# Tuning a minibinder against lactoylglutathione lyase

The target is bacterial lactoylglutathione lyase: MIDHVSIKVSDLEESRKFYEKAFESLDYKIDFGELGVFWAFDVKKGLFEIIQANKDEEVMPIHVAFRVNSKRLVDSFYRSAIEAGGKDNGKPEPCPEYTKTYYAGFVFDPDGHNIEVMMD

The starting minibinder is: MVEIRNRDFVVVLFLERNGDGKDLHIRIYDVDDDSGDYEEEVFEDLPPDTEPSVLFDAEDDDDDVRVVAVQDAPRRRYALASLRDLRRR

A model of the two together, with the target as the first chain:
């Protein structure tokens, strides 16, 4: 269905370093890009792109969630993202208010984008 | 702004400030249509902590682009729309 999700970031190289580090445990790696313009991460069934915002462009926070297949991957993503300089927005834990088996962690990226990794 | 693409559509989500709140714009462009035309839905006067949300779901062929509002505490989700619902109009 979805083969491509793109978000704007205020400092492309800062965000590239963050996502490369945060995504290491998920094996989501840069597939291609253009310095100063964008980077595309292969997130297994599609592309996640970070795109350099224009100097006058306000980057308003959004939320992206990535489904994985184990609690260990959720935990590892959260740990790596915090180590990459992300801000805590919810340590990995069950979220039964969503579904009975929902387990998720949340981290803010450098622009305040709310990045979630989850399983259920 | 979030841009979401599949084989048939490009969906652009963006927020505009409106006084103390936010308006969420959802624009749907047909990939095959070079005119720049789009269908649009606007959700007005959303809470200021509203974030448009996309789930990247690798495991579900039946999955859809879902647009929800996320409130930062206690991370409640309010369903606003899905691509299937918007296309039924």
């Amino acid at each position: 269905m979805i083969d491509h999700v793109s978000i704007k970031v205020s400092d492309l190289e800062e965000s590239r370093k963050f996502y490369e580090k945060a995504f290491e445990s998920l094996d989501y790696k840069i597939d291609f890009g253009e310095l100063g313009v964008f980077w595309a991460f292969d997130v297994k069934k599609g592309l996640f792109e970070i795109i350099q915002a224009n100097k006058d462009e306000e980057v308003m926070p959004i939320h992206v969630a990535f489904r994985v297949n184990s609690k260990r991957l959720v935990d590892s993503f959260y740990r790596s993202a915090i180590e990459a300089g992300g801000k805590d927005n919810g340590k990995p834990e069950p979220c039964p208010e969503y579904t009975k088996t929902y387990y998720a962690g949340f981290v803010f990226d450098p622009d305040g984008h709310n990045i979630e990794v989850m399983m259920d | 702004m979030v841009e979401i693409r599949n084989r048939d559509f490009v969906v652009v989500l963006f927020l505009e400030r409106n006084g103390d709140g936010k308006d969420l714009h959802i624009r749907i462009y047909d990939v095959d249509d070079d005119s720049g035309d789009y269908e649009e839905e606007v959700f007005e006067d959303l809470p200021p902590d509203t974030e448009p949300s996309v789930l990247f779901d690798a495991e579900d062929d039946d999955d859809d682009v879902r647009v929800v509002a996320v409130q930062d505490a206690p991370r409640r989700r309010y369903a606003l729309a899905s691509l299937r619902d918007l296309r039924r109009r």

Every structure here is predicted, and every binding outcome is computed from those models rather than measured.

## Round 1: A81L

Does the A81L variant still hold onto the target as well as before? Yes, just as well, by prediction. Neither alanine nor leucine at this spot in binder strand 7 steadily touches the target, so the extra bulk likely goes unused. The starting design remains the parent.

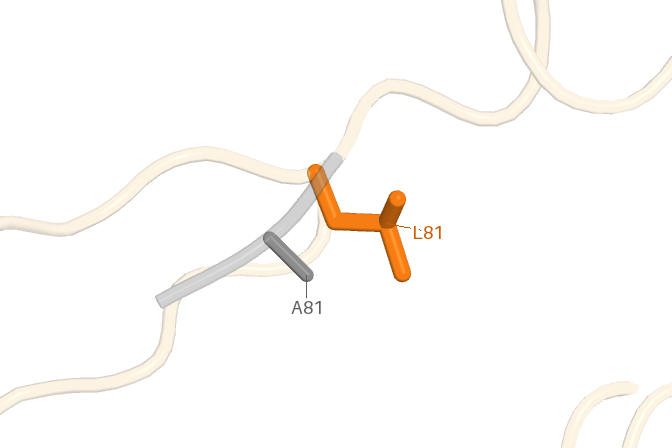
A81L has no target residue near enough to draw; close-ups show old side chains in gray, new ones in orange and target residues in blue. The close-ups each come from a single predicted structure, whose polar contacts are dashed; some don't hold up in repeat predictions, and the text doesn't count them.

## Round 2: E51L

Should we expect E51L to improve the binder? No, expect no meaningful change. Glu51, in binder strand 5, rests against target Ile62 and hydrogen-bonds to Asn114. Leucine loses that bond but adds contact with target Pro61, perhaps an even trade. The parent stays.

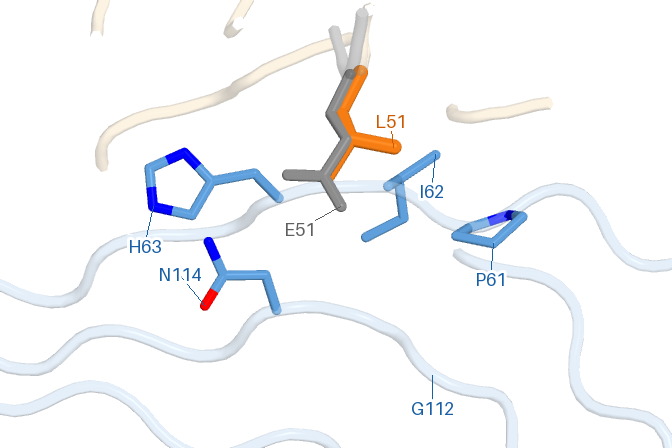
E51L beside target Pro61, Ile62 and Asn114.

## Round 3: V2N/R75V

Would V2N/R75V make a stronger or weaker binder? Weaker, the prediction says. In the parent, Val2 touches target Ile62, while Arg75 reaches target Asn89, Tyr98 and Phe106. The variant cannot be placed reliably, so either the polar asparagine or the lost arginine could be responsible. Both changes are dropped.

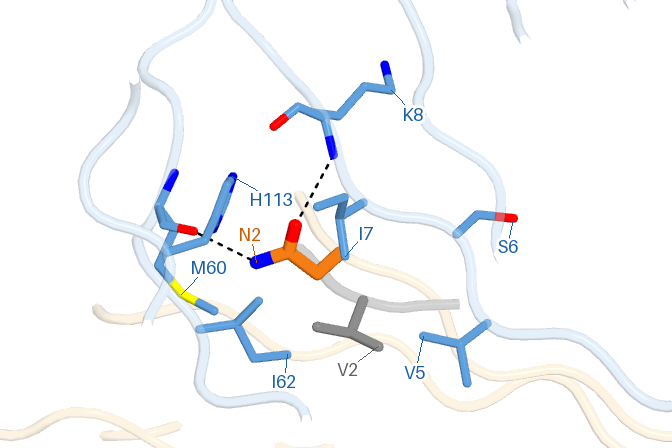
V2N near target Val5, Ile7 and Ile62.

## Round 4: E3L/V54I

How is predicted binding affected by E3L/V54I? It isn't, really. Binder position 3 pairs with target Ser6, and position 54 with target His63 and Ala65. These hydrogen bonds join backbones, which may explain why they survive new side chains. Neither change is kept.

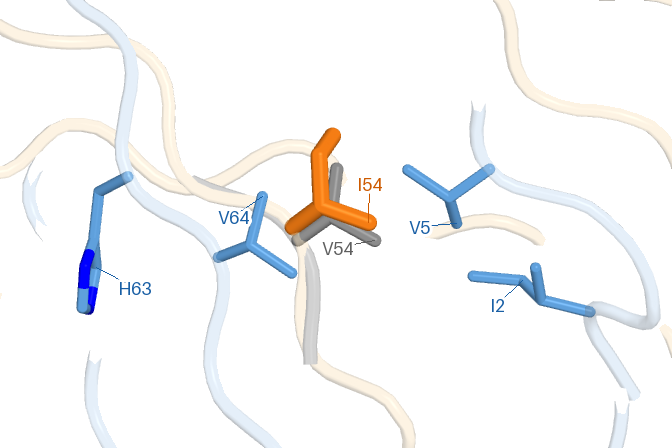
V54I beside target Val5, His63 and Val64.

## Round 5: E51D/R77Y

Does E51D/R77Y hold on as well as the parent? No, its predicted hold is far poorer, and it is discarded. Aspartate shortens the side chain that reached target Asn114, and tyrosine removes the charge that paired with target Glu116. Either could matter, but there is no dependable model of this complex.

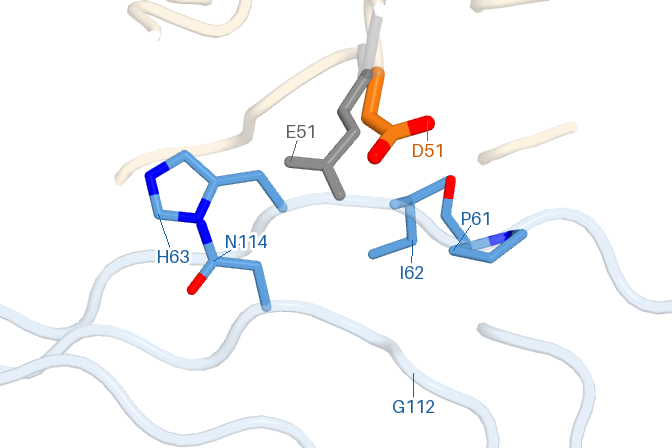
E51D near target Ile62, His63 and Asn114.

## Round 6: I4V/P74R

If we introduce I4V/P74R, should the binder improve? Yes, improvement is expected, and this becomes the parent. Valine preserves binder strand 1's packing against target Ile2 and Val5. In a binder loop, Pro74 only grazed target Glu97, and arginine finds no stable partner in this model. Binder Glu51 gains contact with target His63, but the contacts do little to explain the result.

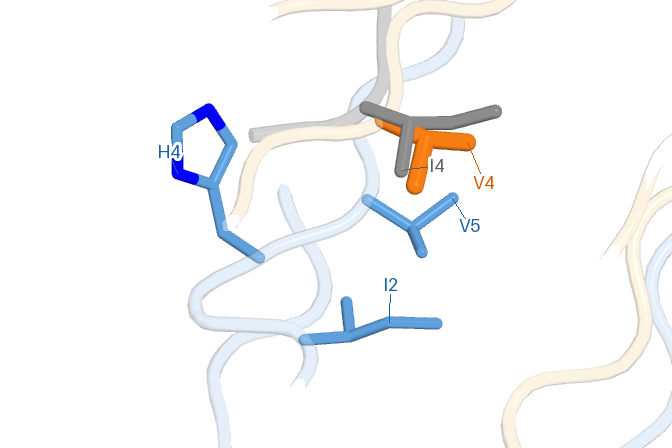
I4V beside target Ile2, His4 and Val5.

## Round 7: E3R/E51K

Is E3R/E51K a stronger or weaker binder? Weaker, as modelled, so the parent stays. Binder Arg3 maintains the backbone bond to target Ser6. Lys51 lies against target Pro61 and Ile62 but loses His63 and the Asn114 bond. Leucine lost that bond harmlessly, so the two charge reversals may matter more.

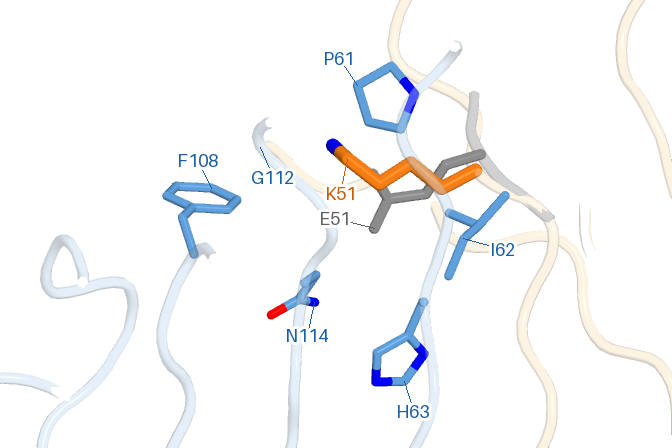
E51K near target Pro61, Ile62 and Asn114.

## Round 8: V2L

How does V2L affect predicted binding? Positively, and it is carried forward. Valine, in binder strand 1, touched target Ile7 and Ile62. Leucine keeps Ile62, while binder Val54 and Phe56 gain target Val64 and Asp3, respectively. The longer hydrophobic side chain may seat the binder better on this nonpolar patch.

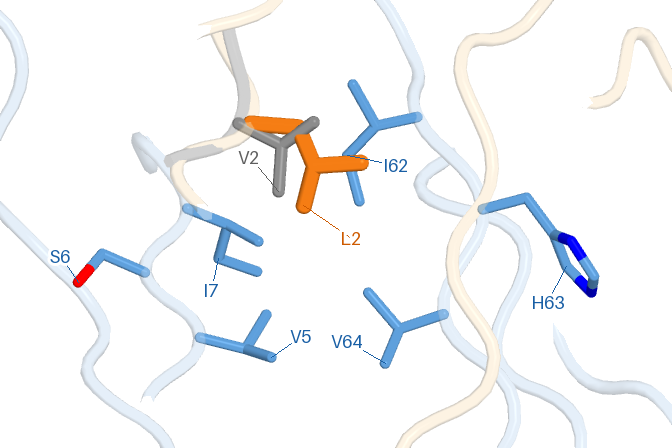
V2L among target Ile7, Ile62 and Val64.

## Round 9: E3L/D57N

Does E3L/D57N grip as well as the parent? Yes, about equally in the prediction, and the parent stays. Binder Leu3 adds packing against target Ser6. At binder loop position 57, the salt bridge to target Arg67 becomes a hydrogen bond, and neighboring Phe56 loses its backbone bond to that arginine. Gains and losses may cancel.

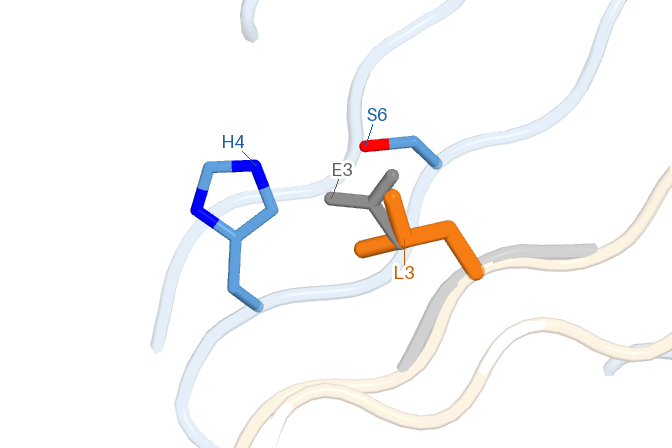
E3L beside target His4 and Ser6.

## Round 10: E3L/S53G

Should we expect E3L/S53G to help? Yes, expect a large improvement; both changes enter the parent. Leu3 retains the backbone bond to target Ser6. Glycine gives up serine's hydrogen bond to target His63, while binder Met1 gains a backbone bond to target Lys8. Removing a side chain from strand 5 may let the binder settle more comfortably. E3L's earlier neutral pairings point toward S53G, but glycine is not tested alone.

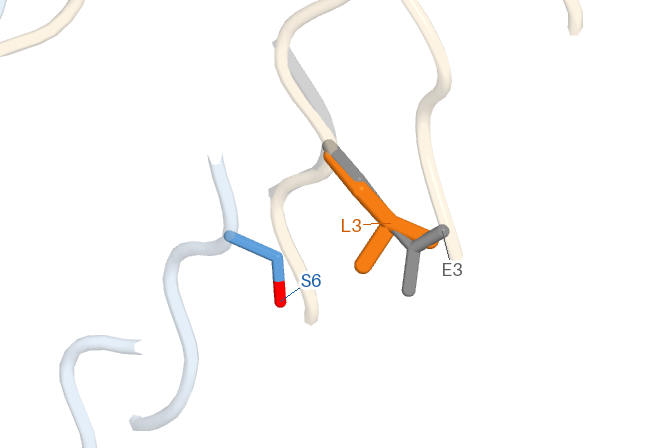
E3L next to target Ser6.

## Round 11: R5Q/N6R

Would you call R5Q/N6R stronger or weaker? Much weaker, by prediction, so it is dropped. Binder Gln5 keeps the backbone bonds to target Asp3 and His4 and adds a bond to His4. Binder Asn6 only brushed the target's first three residues, whereas arginine bonds to target Met1. Meanwhile, binder Phe56 loses target Asp3, His4 and Gly46, possibly outweighing those gains.

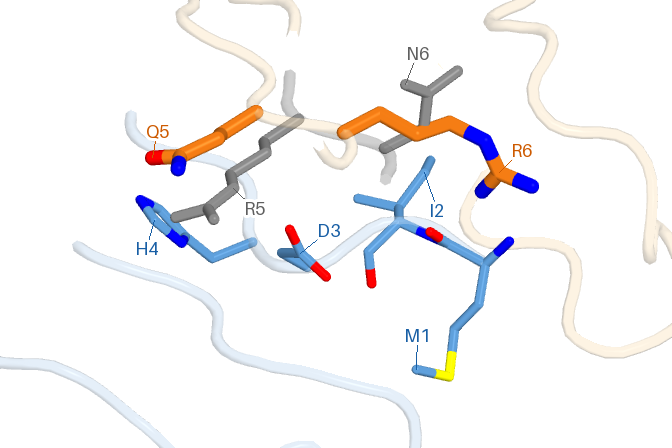
R5Q/N6R along target Met1 through His4.

## Round 12: N6R/R7G

What does N6R/R7G do to predicted binding? It lowers it sharply, and the parent stays. In this binder loop, Arg6 leans on target Met1 and Ile2, while Gly7, like the arginine it replaces, makes little contact. The backbone bond to target Lys8 disappears, and binder Phe56 again loses contacts. Suspicion falls on the shared N6R.

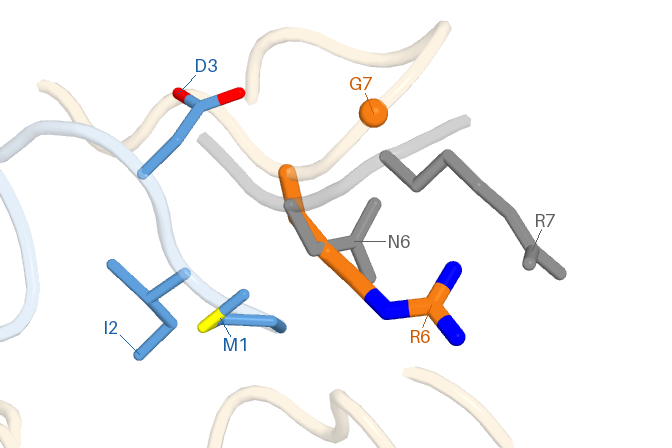
N6R/R7G beside target Met1, Ile2 and Asp3.

## Round 13: A79E

Does A79E hold on as well as before? Yes, the predicted hold is comparable, and the parent is unchanged. Neither residue at this site in binder strand 7 consistently meets the target, so the new charge probably matters little.

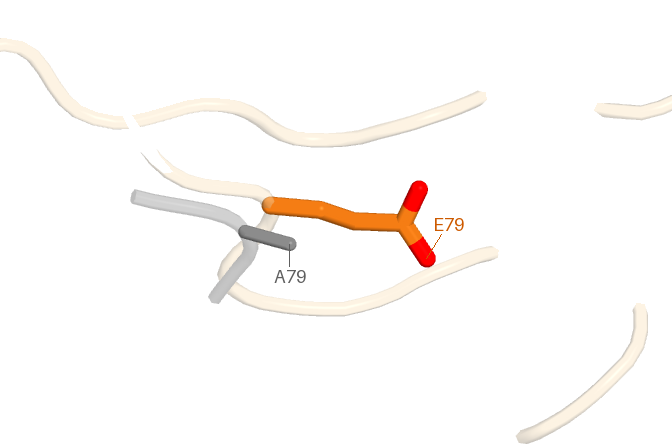
A79E, with no target residue close enough to show.

## Round 14: L3N/V54I

Should L3N/V54I improve the binder? No, expect a steep decline; neither change is kept. Ile54 retains its backbone bonds and touches target Val5 and Val64, but the binder shifts, and its first three residues lose target Lys8, Ile62 and Ser6. V54I was tolerated in round 4, so asparagine, a poor strand former, is the likelier cause.

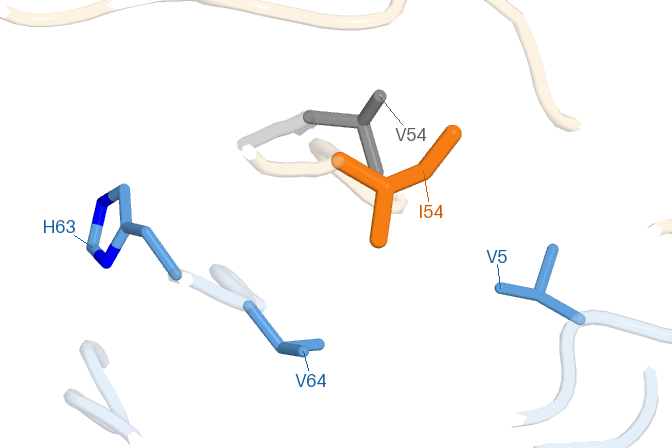
V54I against target Val5, His63 and Val64.

## Round 15: N6R

Does N6R alone give a stronger or weaker binder? Far weaker, as computed, so Asn6 stays. Arginine again presses on target Met1 and Ile2, while the bond to target Lys8 goes and binder Phe56 loses target Asp3 and His4. This change could account for rounds 11 and 12, perhaps because its bulk disturbs the neighboring strand pairing.

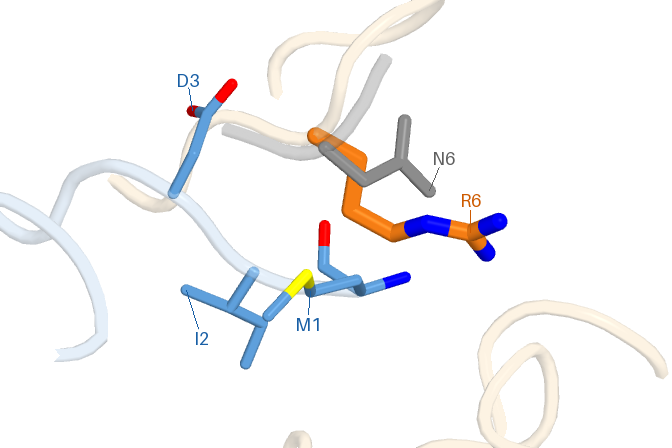
N6R beside target Met1, Ile2 and Asp3.

## Round 16: L3M/R74Y

How is modelled binding affected by L3M/R74Y? Very negatively, and the pair is discarded. Binder Met3 keeps the bond to target Ser6. In the current parent, Arg74 forms salt bridges with target Glu93 and Glu97 and contacts Asn89, Tyr98 and Phe106. Uncharged tyrosine holds none of these, making it the more plausible culprit.

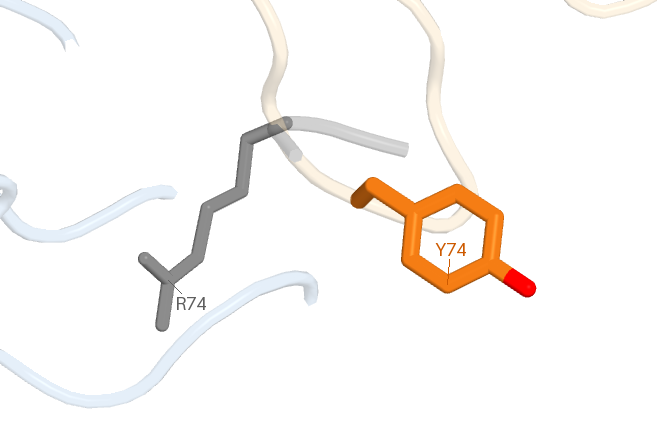
R74Y, with the old binder laid onto the new pose and no target residue near enough to draw.

## Round 17: L2R/L15F

Does L2R/L15F hold on as well as the parent? No, it is predicted to hold far less well and is dropped. The parent's Leu2 and Leu15 touch target Ile62 and Met60, respectively. A charge or a bulky ring may fit these nonpolar contacts poorly, though no reliable bound arrangement emerges to check.

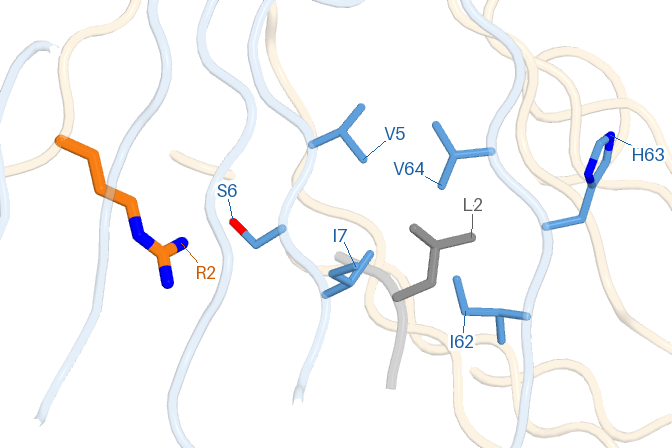
L2R laid onto the parent's pose, near target Val5, Ile7 and Ile62.

## Round 18: V4I/L15V

If we introduce V4I/L15V, should we expect improvement? No, expect a large decline, so the parent stands. Binder Ile4 still touches target Ile2, and Val15 still touches target Met60, but hydrogen bonds to target Lys8 and Asn114 vanish elsewhere. Small differences in shape may alter the seating, though neither change is isolated.

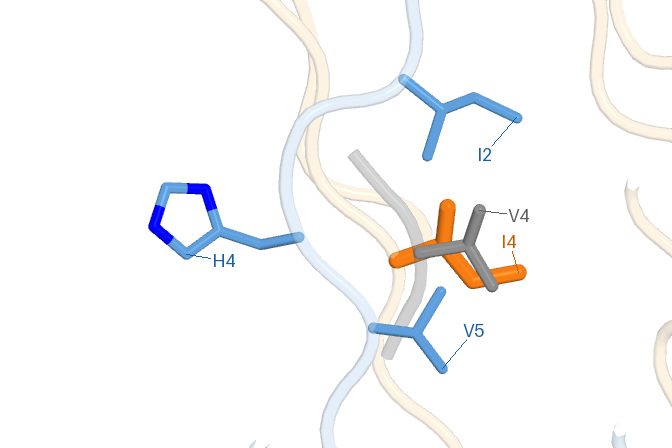
V4I beside target Ile2, His4 and Val5.

## What this target wants

The best design carries V2L/E3L/I4V/S53G/P74R and is predicted to bind far better than the start: MLLVRNRDFVVVLFLERNGDGKDLHIRIYDVDDDSGDYEEEVFEDLPPDTEPGVLFDAEDDDDDVRVVAVQDARRRRYALASLRDLRRR

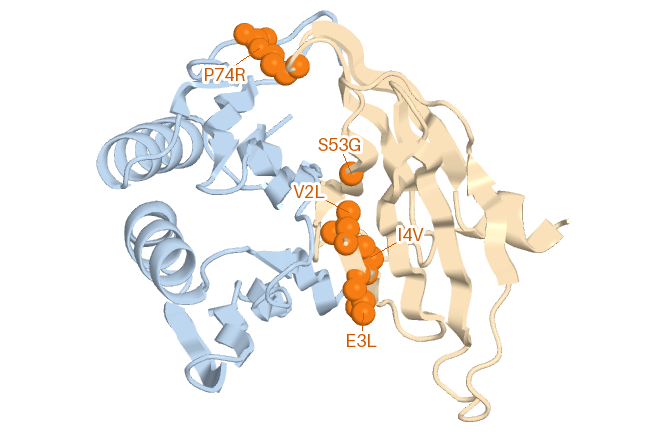
The final complex, with the target pale blue, the binder pale orange and changed side chains as orange spheres.

The predictions favor two binder strands paired backbone to backbone with the target: positions 1, 3 and 5 along target Asp3 to Lys8, and positions 52, 54 and 56 along target His63 to Arg67. Hydrophobic side chains fill in around them, with binder Leu2 on target Ile62, Val4 on Ile2, Leu15 on Met60, and the never-varied Phe56 across a broad patch. Leu3 and a tiny Gly53 are favored together.

Among polar contacts, the models favor keeping binder Arg74 near target Glu93 and Glu97, and probably Arg77 beside target Tyr98 and Tyr102. Binder position 51 accepts glutamate or leucine.

The clearest predicted liability is arginine at binder position 6. Paired changes also caution against polar residues at 2, asparagine at 3, resizing Leu15, aspartate or lysine at 51, and tyrosine at 74 or 77. The changes at 79 and 81, which have no steady target contact, offer no predicted gain.